# Reading an antibody interface on nucleoid-associated protein CL889_04565

On the nucleoid-associated protein CL889_04565 from the Terrabacteria group, the starting antibody Fv covers parts of two helices, a loop near the N-terminus and the hydrophobic C-terminal tail. Every structure here is computed, and each verdict comes from a prediction about the interface, not a measured affinity.

Target sequence: MKWKQPQPKGNRNLLKQAQQIQSQIAKAQEEMDIAKVESSAGGGAVKVIATGKQTIDSITIDPSVIDAEDIDLLQDLIMTAVNDALEKSKALVNERMGAITGGLGLPGIL

Starting Fv: VH: QVQLVQSGAEMKKPGASVKVSCKASGYIPEVNFIHWVRQAPGQGLEWMGWILVTVSYTNYAQKFQDWVTMTRDTSINTAYMELRLRSDDTAVYYCARLEITDDSLSFVDWGQGTLVTVSS VL: DIQMTQSPSFLSASVGDRVTITCRASQGIDDFLAWYQQKPGKAPKLLIYAASNLYRGVPSRFGGSGSGTEFTLTISSLQPEDFATYYCQQLLTAPLTFGPGTKVEIK

The predicted pose of the binder on its target:
């Protein structure tokens, strides 16, 4: 039976992989700066666009839901659309970063 | 090169939450992982997790998964660690920056620590 | 999870002594190990990275060796300012566990 030698030290290969993952993360972060997600509420009456940085890019409101006698409805629609857009933004980041970091274990980052 | 300054000491009761801040200054790398490490009085160091600051992507140690939330405010270069406290969570809480170079993987920059005392 | 142990937990030594601290990982971590010095009331300071490399500004009396599962930190001539607690840490995979520490006192 052949005696098994210790595996060669692989720290430089793993460190290179970590640096490559860090570079991919930097690229993905730049992509998130320009990425957009959209949500709506009230059958499309309120639309919200958020960025990959989890900020609100725009809000569009159909005049048909603007009623001074029912401001609570408008506020609810806005909150719903904004919260949904922010959740989609988080999901986009998690999917993109998970794709970069979700492989075999990497040194100290993941 | 990077300075990490943490918020001041806190005294809390079990069941309360604490939110510790960690403000970065100096040259901040494009990919910025801030790690959180705690140390109970007279005890060793315990890793809690990290946040990738720019996009608020997090990884928590399993022990803290239901108790900790890490967030940030990029406009002021600040990371936050919020913990729902139990009686055994008295500790100094540190933030630290992981550095990755072609020959280095280690925590090179540490905050000064924030003492959180939990008393019944 | 990778468990880290250190030996001894406590040691007392004289100025000028050679001090050796041992760290053991529960599984192979190649050389993804760092050593830190911590003085009371202060944050840890990095001494050694990648098991054997001296961090910038650290005195040359500090040295590290080992790979795989066994690692040592050596202080070739203990100085009064070396009174501290020393921690190893694995950085191969999360959770990024620390050893329990070795407290060094000057005799």
């Amino acid at each position: 039976m052949k005696w098994k030698q210790p595996q060669p030290k692989g720290n430089r290969n793993l460190l290179k992989q970590a640096q490559q993952i860090q570079s991919q993360i930097a690229k993905a972060q730049e992509e998130m700066d320009i990425a957009k997600v959209e949500s709506s509420a009230g059958g499309g009456a309120v639309k919200v666009i958020a960025t990959g940085k989890q900020t609100i890019d725009s809000i569009t409101i159909d005049p048909s839901v603007i009623d001074a006698e029912d401001i609570d409805l408008l506020q609810d629609l806005i909150m719903t659309a904004v919260n949904d857009a922010l959740e989609k933004s988080k999901a986009l980041v998690n999917e993109r970063m998970g794709a970069i970091t979700g492989g075999l274990g990497l040194p100290g980052i993941l | 090169q990077v300075q990490l300054v943490q918020s001041g000491a806190e005294m809390k009761k079990p069941g309360a939450s604490v939110k510790v801040s960690c403000k970065a200054s100096g040259y901040i790398p494009e990919v910025n992982f801030i790690h959180w490490v705690r140390q109970a009085p007279g005890q060793g160091l315990e890793w809690m997790g990290w946040i990738l600051v720019t996009v608020s992507y997090t990884n928590y140690a399993q022990k803290f998964q239901d108790w900790v939330t890490m967030t940030r405010d990029t406009s002021i270069n600040t990371a936050y660690m919020e913990l729902r406290l139990r009686s055994d969570d008295t500790a100094v809480y540190y933030c630290a920056r992981l550095e990755i170079t072609d020959d280095s993987l280690s925590f090179v920059d540490w905050g000064q620590g924030t003492l959180v005392t939990v008393s019944s | 999870d990778i468990q880290m142990t250190q030996s001894p937990s406590f040691l007392s030594a004289s100025v000028g002594d050679r001090v050796t601290i041992t760290c053991r990982a529960s599984q192979g971590i190649d050389d993804f190990l760092a050593w830190y010095q911590q003085k009371p009331g202060k944050a840890p300071k990095l001494l050694i990275y990648a098991a054997s490399n001296l961090y910038r500004g650290v005195p040359s009396r500090f040295g590290g060796s080992g790979s795989g599962t066994e690692f040592t930190l050596t202080i070739s001539s203990l100085q009064p300012e070396d009174f501290a607690t020393y921690y190893c840490q694995q950085l191969l995979t999360a959770p990024l566990t620390f050893g329990p520490g070795t407290k060094v006192e000057i005799k």

Numbering is sequential along each chain. Each mutant is built from, and compared with, the parent sequence, meaning the best design so far.

## Mutant 1

Light-chain D31 (CDR-L1) forms a salt bridge with target K9 and hydrogen-bonds to N11, while light-chain T93 (CDR-L3) grazes target G108. What does D31→L + T93→I do?

Prediction: The pair is predicted to be neutral, and the parent stays. L31 rests against target P8 and N11, and I93 brushes P107. New nonpolar contact may offset the lost salt bridge.

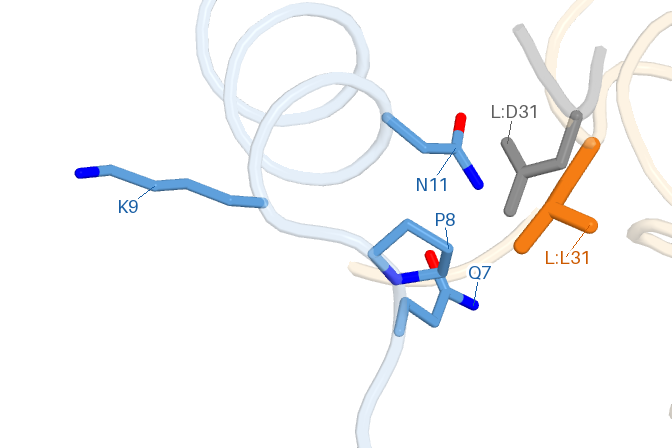
Light-chain D31→L near target P8, K9 and N11, with the old side chain gray, the new one orange and target residues blue. Throughout, dashed lines are the polar contacts of just the one model drawn; some don't hold up in repeat predictions, and the text doesn't count them.

## Mutant 2

In CDR-H2, heavy-chain T54 lies against target Q29, and heavy-chain S56 just reaches target Q54. How does T54→K + S56→G fare?

Prediction: Predicted affinity rises, and both replacements enter the parent sequence. K54 still meets target Q29, G56 has no steady contact, and heavy-chain R72 gains a hydrogen bond to target Q54. Glycine may let the loop settle differently, but neither replacement can be credited alone.

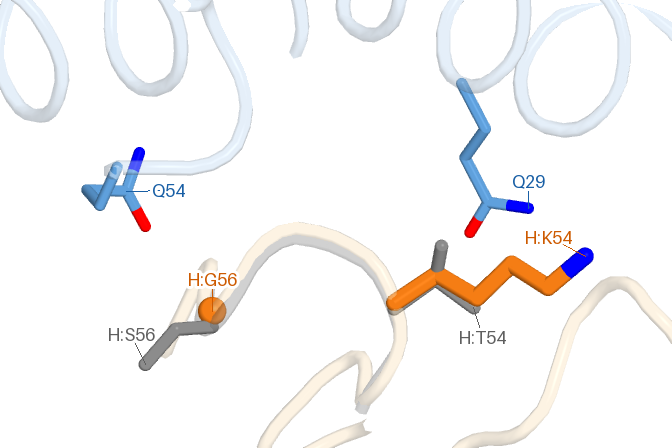
Heavy-chain T54→K + S56→G with target Q29 and Q54.

## Mutant 3

Heavy-chain Y57 (CDR-H2) lies against target N94 and M97 and hydrogen-bonds to target T101. Heavy-chain D102 (CDR-H3) skims target L15 and Q19. What follows from Y57→L + D102→N?

Prediction: The change is predicted to be harmless but no gain, so it is not kept. The pose shifts: L57 meets target I25 and T101, and N102 makes backbone hydrogen bonds with target N13 and L14. These may compensate for losing the ring.

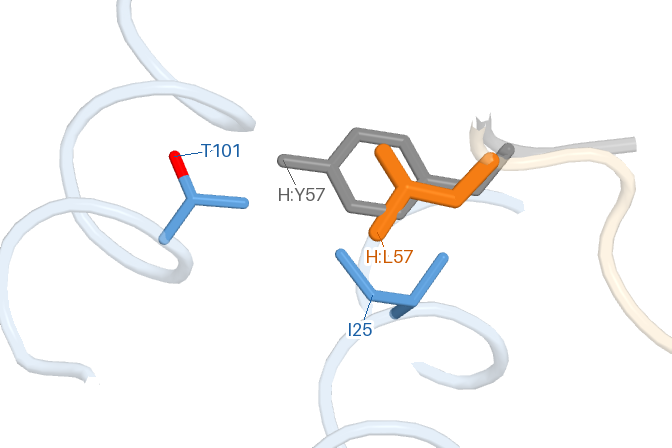
Heavy-chain Y57→L with target I25 and T101, the parent overlaid on the new pose.

## Mutant 4

Heavy-chain Y57 again starts against target N94, M97 and T101. Light-chain L92 (CDR-L3) lightly touches target L14 and L106 through G108. What is expected of Y57→W + L92→F?

Prediction: This mutant comes out behind in the prediction and is dropped. W57 contacts target I21, I100 and T101, while F92 only grazes R12 and L14. Tryptophan lacks the tyrosine hydroxyl and phenylalanine gains little, so either could be responsible.

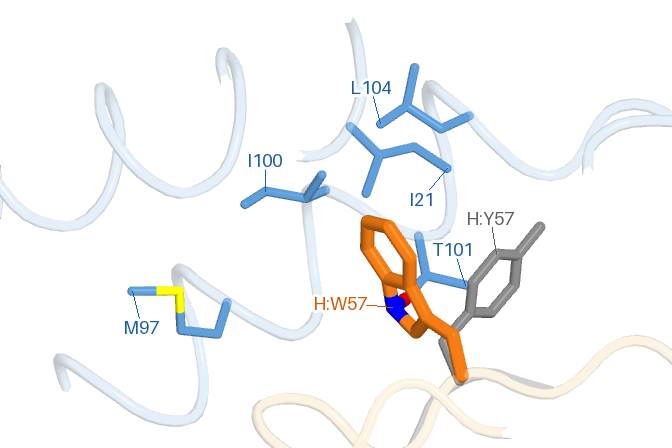
Heavy-chain Y57→W among target I21, M97, I100 and T101, the parent overlaid on the new pose.

## Mutant 5

Heavy-chain L52 (CDR-H2) sits against target I25. Light-chain A94 (CDR-L3) contacts target L110 and shares a backbone hydrogen bond with it. What happens with L52→Q + A94→S?

Prediction: Predicted affinity falls sharply, and the parent stands. The complex cannot be modelled reliably, so the new contacts are unknown. Both replacements put polar groups beside hydrophobic partners, a plausible cost.

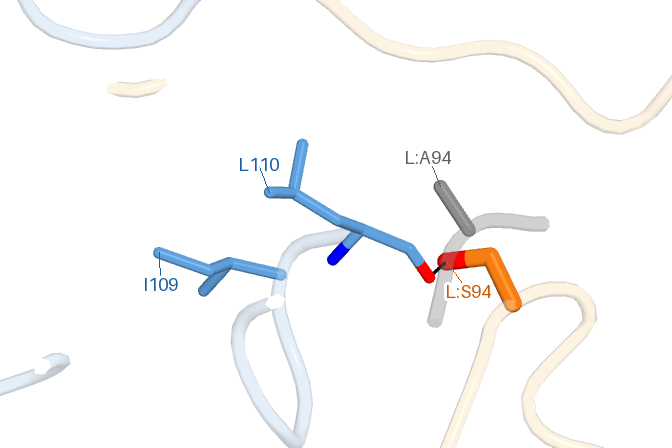
Light-chain A94→S with target I109 and L110.

## Mutant 6

Heavy-chain E30 (CDR-H1) has a backbone hydrogen bond with target Q29 and lies near the like-charged target E30. Light-chain D30 (CDR-L1) touches target N11. Where does E30→S + D30→R land?

Prediction: The pair is predicted to be deleterious and is discarded. S30 has no steady contact, while R30 hydrogen-bonds to target N11 and reaches L14. The lost backbone bond, or a positive charge near target K9 and R12, may outweigh relief from the repulsion.

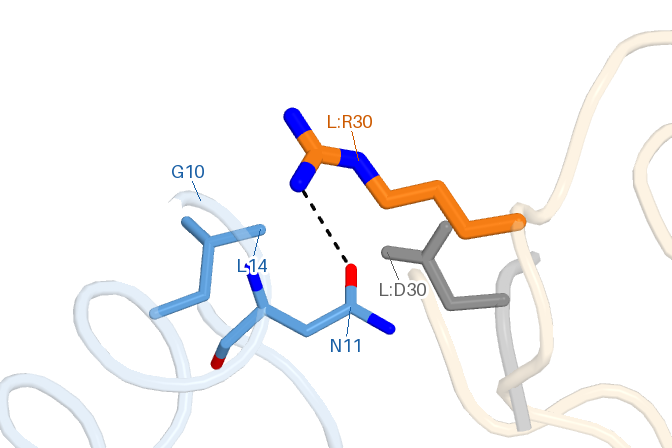
Light-chain D30→R with target G10, N11 and L14.

## Mutant 7

Heavy-chain F33 (CDR-H1) contacts target I25 and I109, and heavy-chain N59 (CDR-H2) hydrogen-bonds to the I109 backbone. What does F33→Y + N59→D bring?

Prediction: Predicted affinity is about level, leaving the parent unchanged. Y33 hydrogen-bonds to target Q22, D59 only skims L110, and light-chain A94 loses its backbone bond to that residue. The new helix bond may balance a looser hold on the tail.

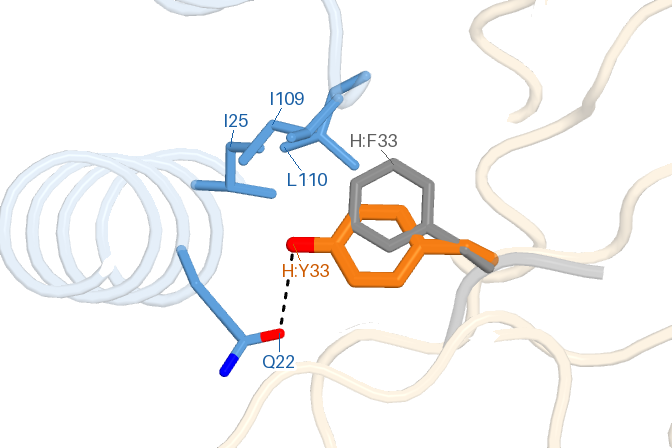
Heavy-chain F33→Y with target Q22, I25, I109 and L110.

## Mutant 8

Heavy-chain L52 rests on target I25, and heavy-chain T101 (CDR-H3) brushes target L15 and Q19. What is the effect of L52→E + T101→A?

Prediction: The mutant is predicted to be very harmful and is set aside. The Fv adopts a different pose, with E52 just reaching target I21 and I25 and A101 retaining the threonine's faint contacts. Together with mutant 5, this suggests that polar side chains suit position 52 poorly, though neither isolates it.

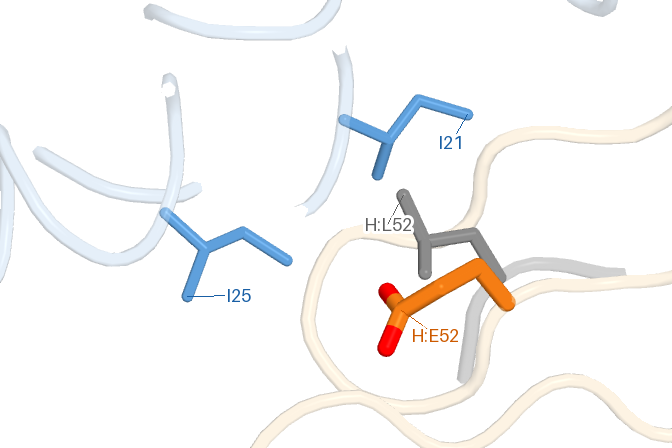
Heavy-chain L52→E with target I21 and I25, the parent overlaid on the new pose.

## Mutant 9

Heavy-chain D103 (CDR-H3) grazes target L15, and light-chain D30 lies against target N11. How does D103→F + D30→N compare?

Prediction: The result is predicted to be neutral, and neither replacement is kept. In a shifted pose, F103 makes a backbone hydrogen bond with target R12, and N30 has no steady partner. Neither aspartate seems essential in this parent.

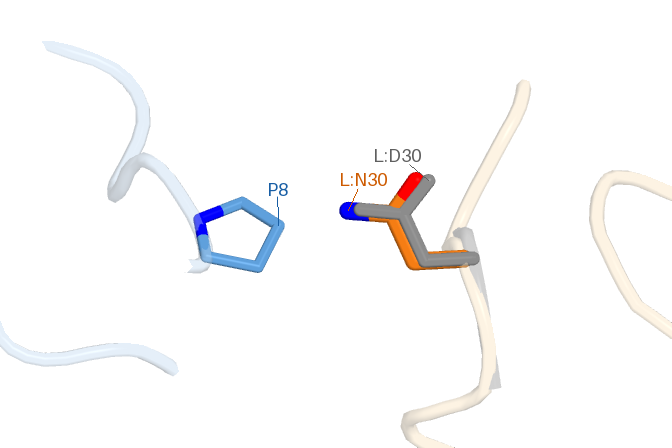
Light-chain D30→N with target P8, the parent overlaid on the new pose.

## Mutant 10

Light-chain S52 (CDR-L2) has no steady target contact, and light-chain L92 skims target L14 and the tail. What comes of S52→D + L92→N?

Prediction: Predicted affinity is lower, so the parent remains. D52 forms a salt bridge with target K9, and N92 still brushes the tail. However, heavy-chain N59 loses its bond to target I109, and heavy-chain L98 and L105 leave G108. An exposed salt bridge may not repay those losses.

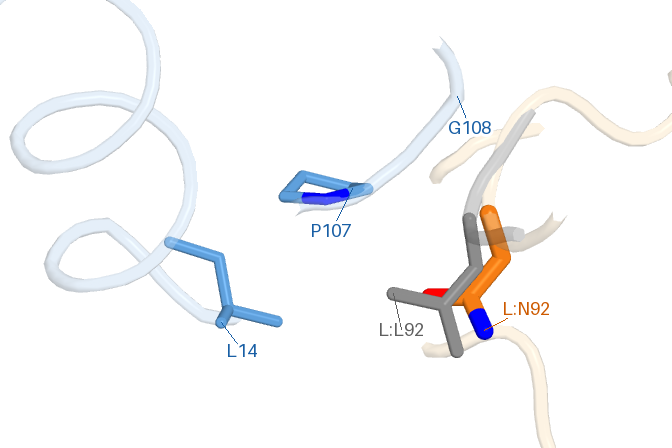
Light-chain L92→N with target L14, P107 and G108.

## Mutant 11

Heavy-chain L105 (CDR-H3) lies against target P107 and G108, which light-chain L92 touches lightly. What does L105→P + L92→N do?

Prediction: The pair is predicted to be beneficial and becomes part of the parent sequence. P105 contacts target L14 as well as P107 and G108, while N92 remains peripheral. The pose shifts, moving heavy-chain V31 to target A18 and Q19 and heavy-chain L52 to Q22.

A similar shift brought no gain in mutants 3 and 9. Proline may help by stiffening CDR-H3, especially as L92→N also appeared in the weaker mutant 10, but it is never tested alone.

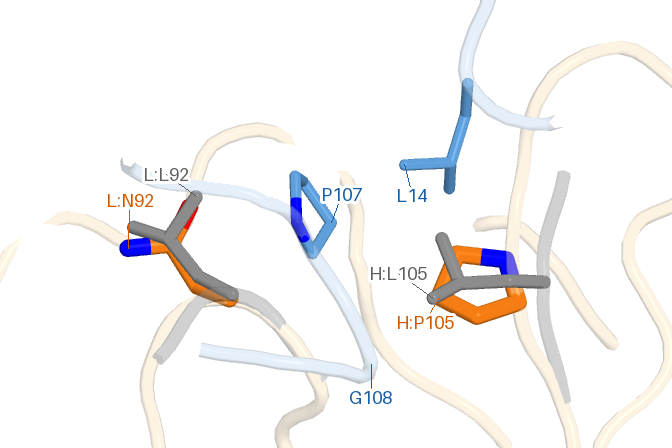
Heavy-chain L105→P + light-chain L92→N with target L14, P107 and G108, the previous parent overlaid on the new pose.

## Mutant 12

Heavy-chain Y57 now contacts target I25, M97 and T101, and light-chain D31 pairs with target K9. What is the outcome of Y57→L + D31→S?

Prediction: Predicted affinity falls steeply, and the mutant is dropped. In a different pose, L57 meets target I21, T101 and L106, and S31 has no steady contact. Mutant 3 tolerated this leucine and mutant 1 the loss of D31, so the cost probably depends on the combination or the newer parent.

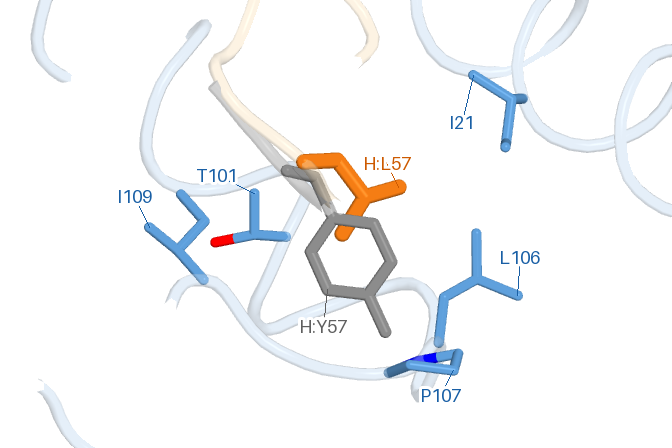
Heavy-chain Y57→L with target I21, T101 and L106, the parent overlaid on the new pose.

## Mutant 13

Heavy-chain Y57 bridges the target's helices. Heavy-chain D103 now hydrogen-bonds to the backbone of target R12, N13 and L14. How does Y57→T + D103→T fare?

Prediction: It comes out far behind in the prediction and is not kept. No dependable pose emerges. Threonine is probably too small to span the helices, and it lacks the carboxylate that suits backbone amides.

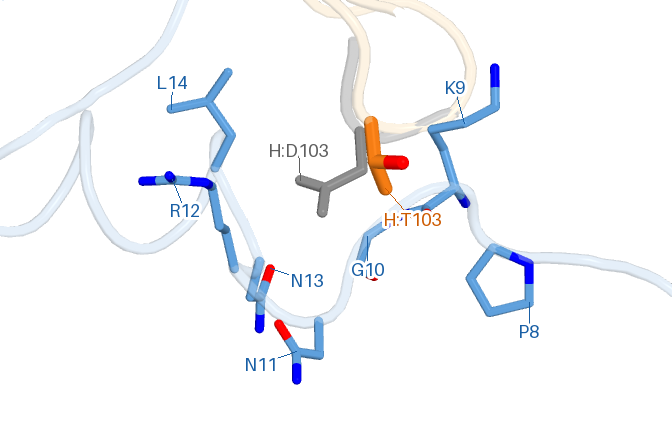
Heavy-chain D103→T beside target R12, N13 and L14, the mutant overlaid on the parent's pose.

## Mutant 14

With heavy-chain Y57 against target I25, M97 and T101, and heavy-chain D103 bonded to the target's N-terminal loop, what does Y57→K + D103→G produce?

Prediction: The pair is predicted to be strongly deleterious, and the parent holds. The pose shifts, K57 contacts target L104, and G103 merely grazes N11 and L14. Giving up both the ring and the side-chain hydrogen bonds likely loosens separate anchors.

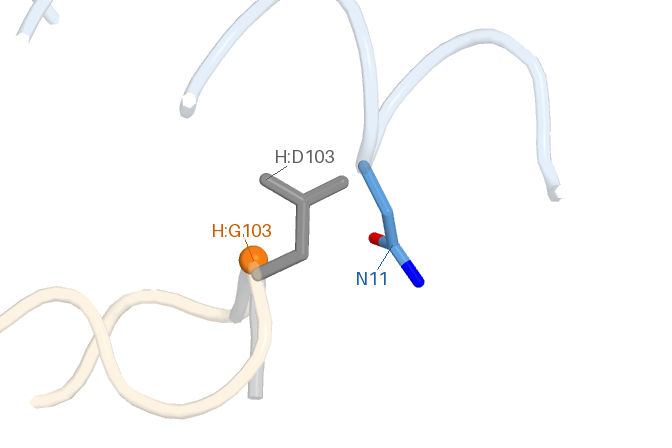
Heavy-chain D103→G with target N11, the parent overlaid on the new pose.

## Mutant 15

Heavy-chain V55 (CDR-H2) contacts target Q22, I25 and A26 and has a backbone hydrogen bond with Q29. Heavy-chain P105 meets target L14, P107 and G108. What about V55→I + P105→G?

Prediction: Predicted affinity is much lower, and both replacements are discarded. In the shifted pose, I55 retains only target I25, G105 has no steady contact, and heavy-chain F33 and W50 lose target I109. Glycine may leave CDR-H3 too flexible, or isoleucine may crowd the helix.

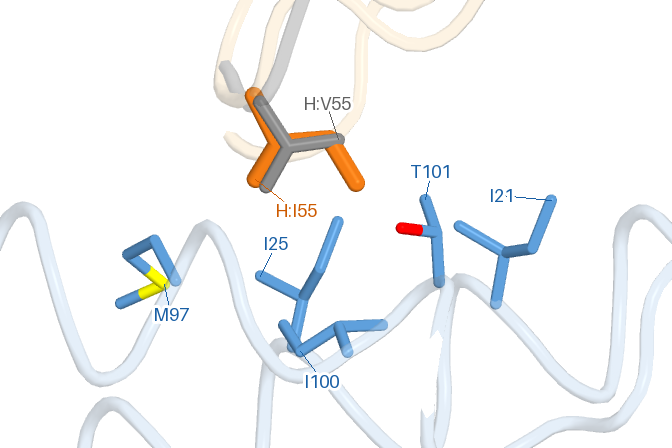
Heavy-chain V55→I with target I21, I25 and M97, the parent overlaid on the new pose.

## Mutant 16

Heavy-chain Y57 touches target I25, M97 and T101, and light-chain F32 (CDR-L1) lies against target P107. What results from Y57→I + F32→Y?

Prediction: The change is predicted to be harmful and is not adopted. I57 reaches only target I25, while Y32 keeps P107 and hydrogen-bonds to R12. Heavy-chain N59 and light-chain A94 lose their bonds to the tail. The new bond apparently cannot cover these losses.

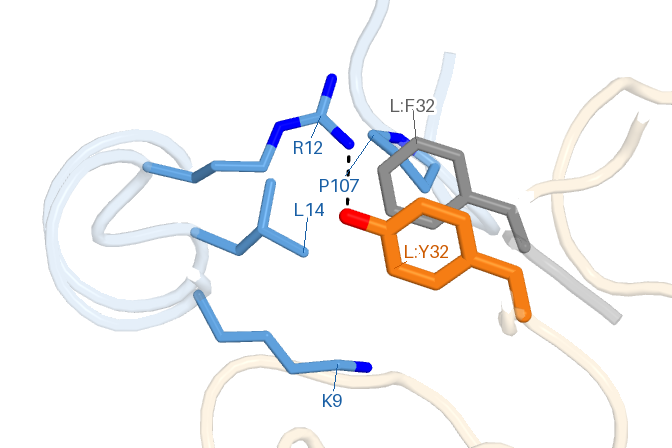
Light-chain F32→Y with target R12, L14 and P107.

## Mutant 17

Heavy-chain F33 now sits against target A18 and I109, while light-chain A50 (CDR-L2) has no steady contact. What does F33→S + A50→R do?

Prediction: This mutant falls far behind in the prediction, and the parent is retained. The pose shifts, S33 only brushes target I109, and R50 finds no steady partner. Heavy-chain N59 loses its bond to target I109, and heavy-chain D103 its bond to N13. Since tyrosine was tolerated in mutant 7, losing the ring is a likely cause, though the arginine may contribute.

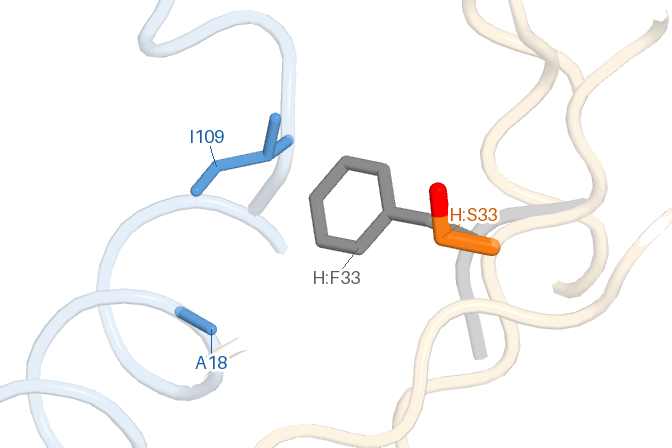
Heavy-chain F33→S with target A18 and I109.

## What this target wants from a binder

The best design is mutant 11, carrying heavy-chain T54→K + S56→G + L105→P and light-chain L92→N. Its predicted affinity is higher than that of the starting Fv, and its modelled interface is moderately confident.

Final Fv: VH: QVQLVQSGAEMKKPGASVKVSCKASGYIPEVNFIHWVRQAPGQGLEWMGWILVKVGYTNYAQKFQDWVTMTRDTSINTAYMELRLRSDDTAVYYCARLEITDDSPSFVDWGQGTLVTVSS VL: DIQMTQSPSFLSASVGDRVTITCRASQGIDDFLAWYQQKPGKAPKLLIYAASNLYRGVPSRFGGSGSGTEFTLTISSLQPEDFATYYCQQLNTAPLTFGPGTKVEIK

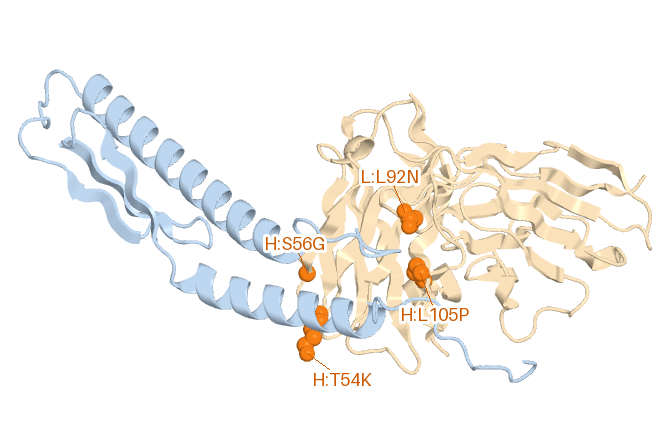
The final complex, with the target pale blue, the binder pale orange and side chains that differ from the start as orange spheres.

Because replacements came in pairs, preferences at single positions are inferences. The predictions favor a firm hold on the target's tail, P107 through L110. Heavy-chain F33, W50, L98 and P105 and light-chain F32 and L96 supply nonpolar surface there, while heavy-chain W50 and N59 and light-chain L91 and A94 hydrogen-bond to its backbone.

Against the helices, the predictions favor hydrophobic heavy-chain V31, L52 and V55, an aromatic ring at heavy-chain 33, and tyrosine at heavy-chain 57, which no replacement bettered. The target's N-terminal loop suits acidic partners in the final pose, heavy-chain D103 for its backbone and light-chain D31 for K9, although earlier parents tolerated losing either.

The predictions argue against polar residues at heavy-chain 52, a small residue at heavy-chain 33, glycine at heavy-chain 105, and new peripheral bonds that come at the expense of tail contacts.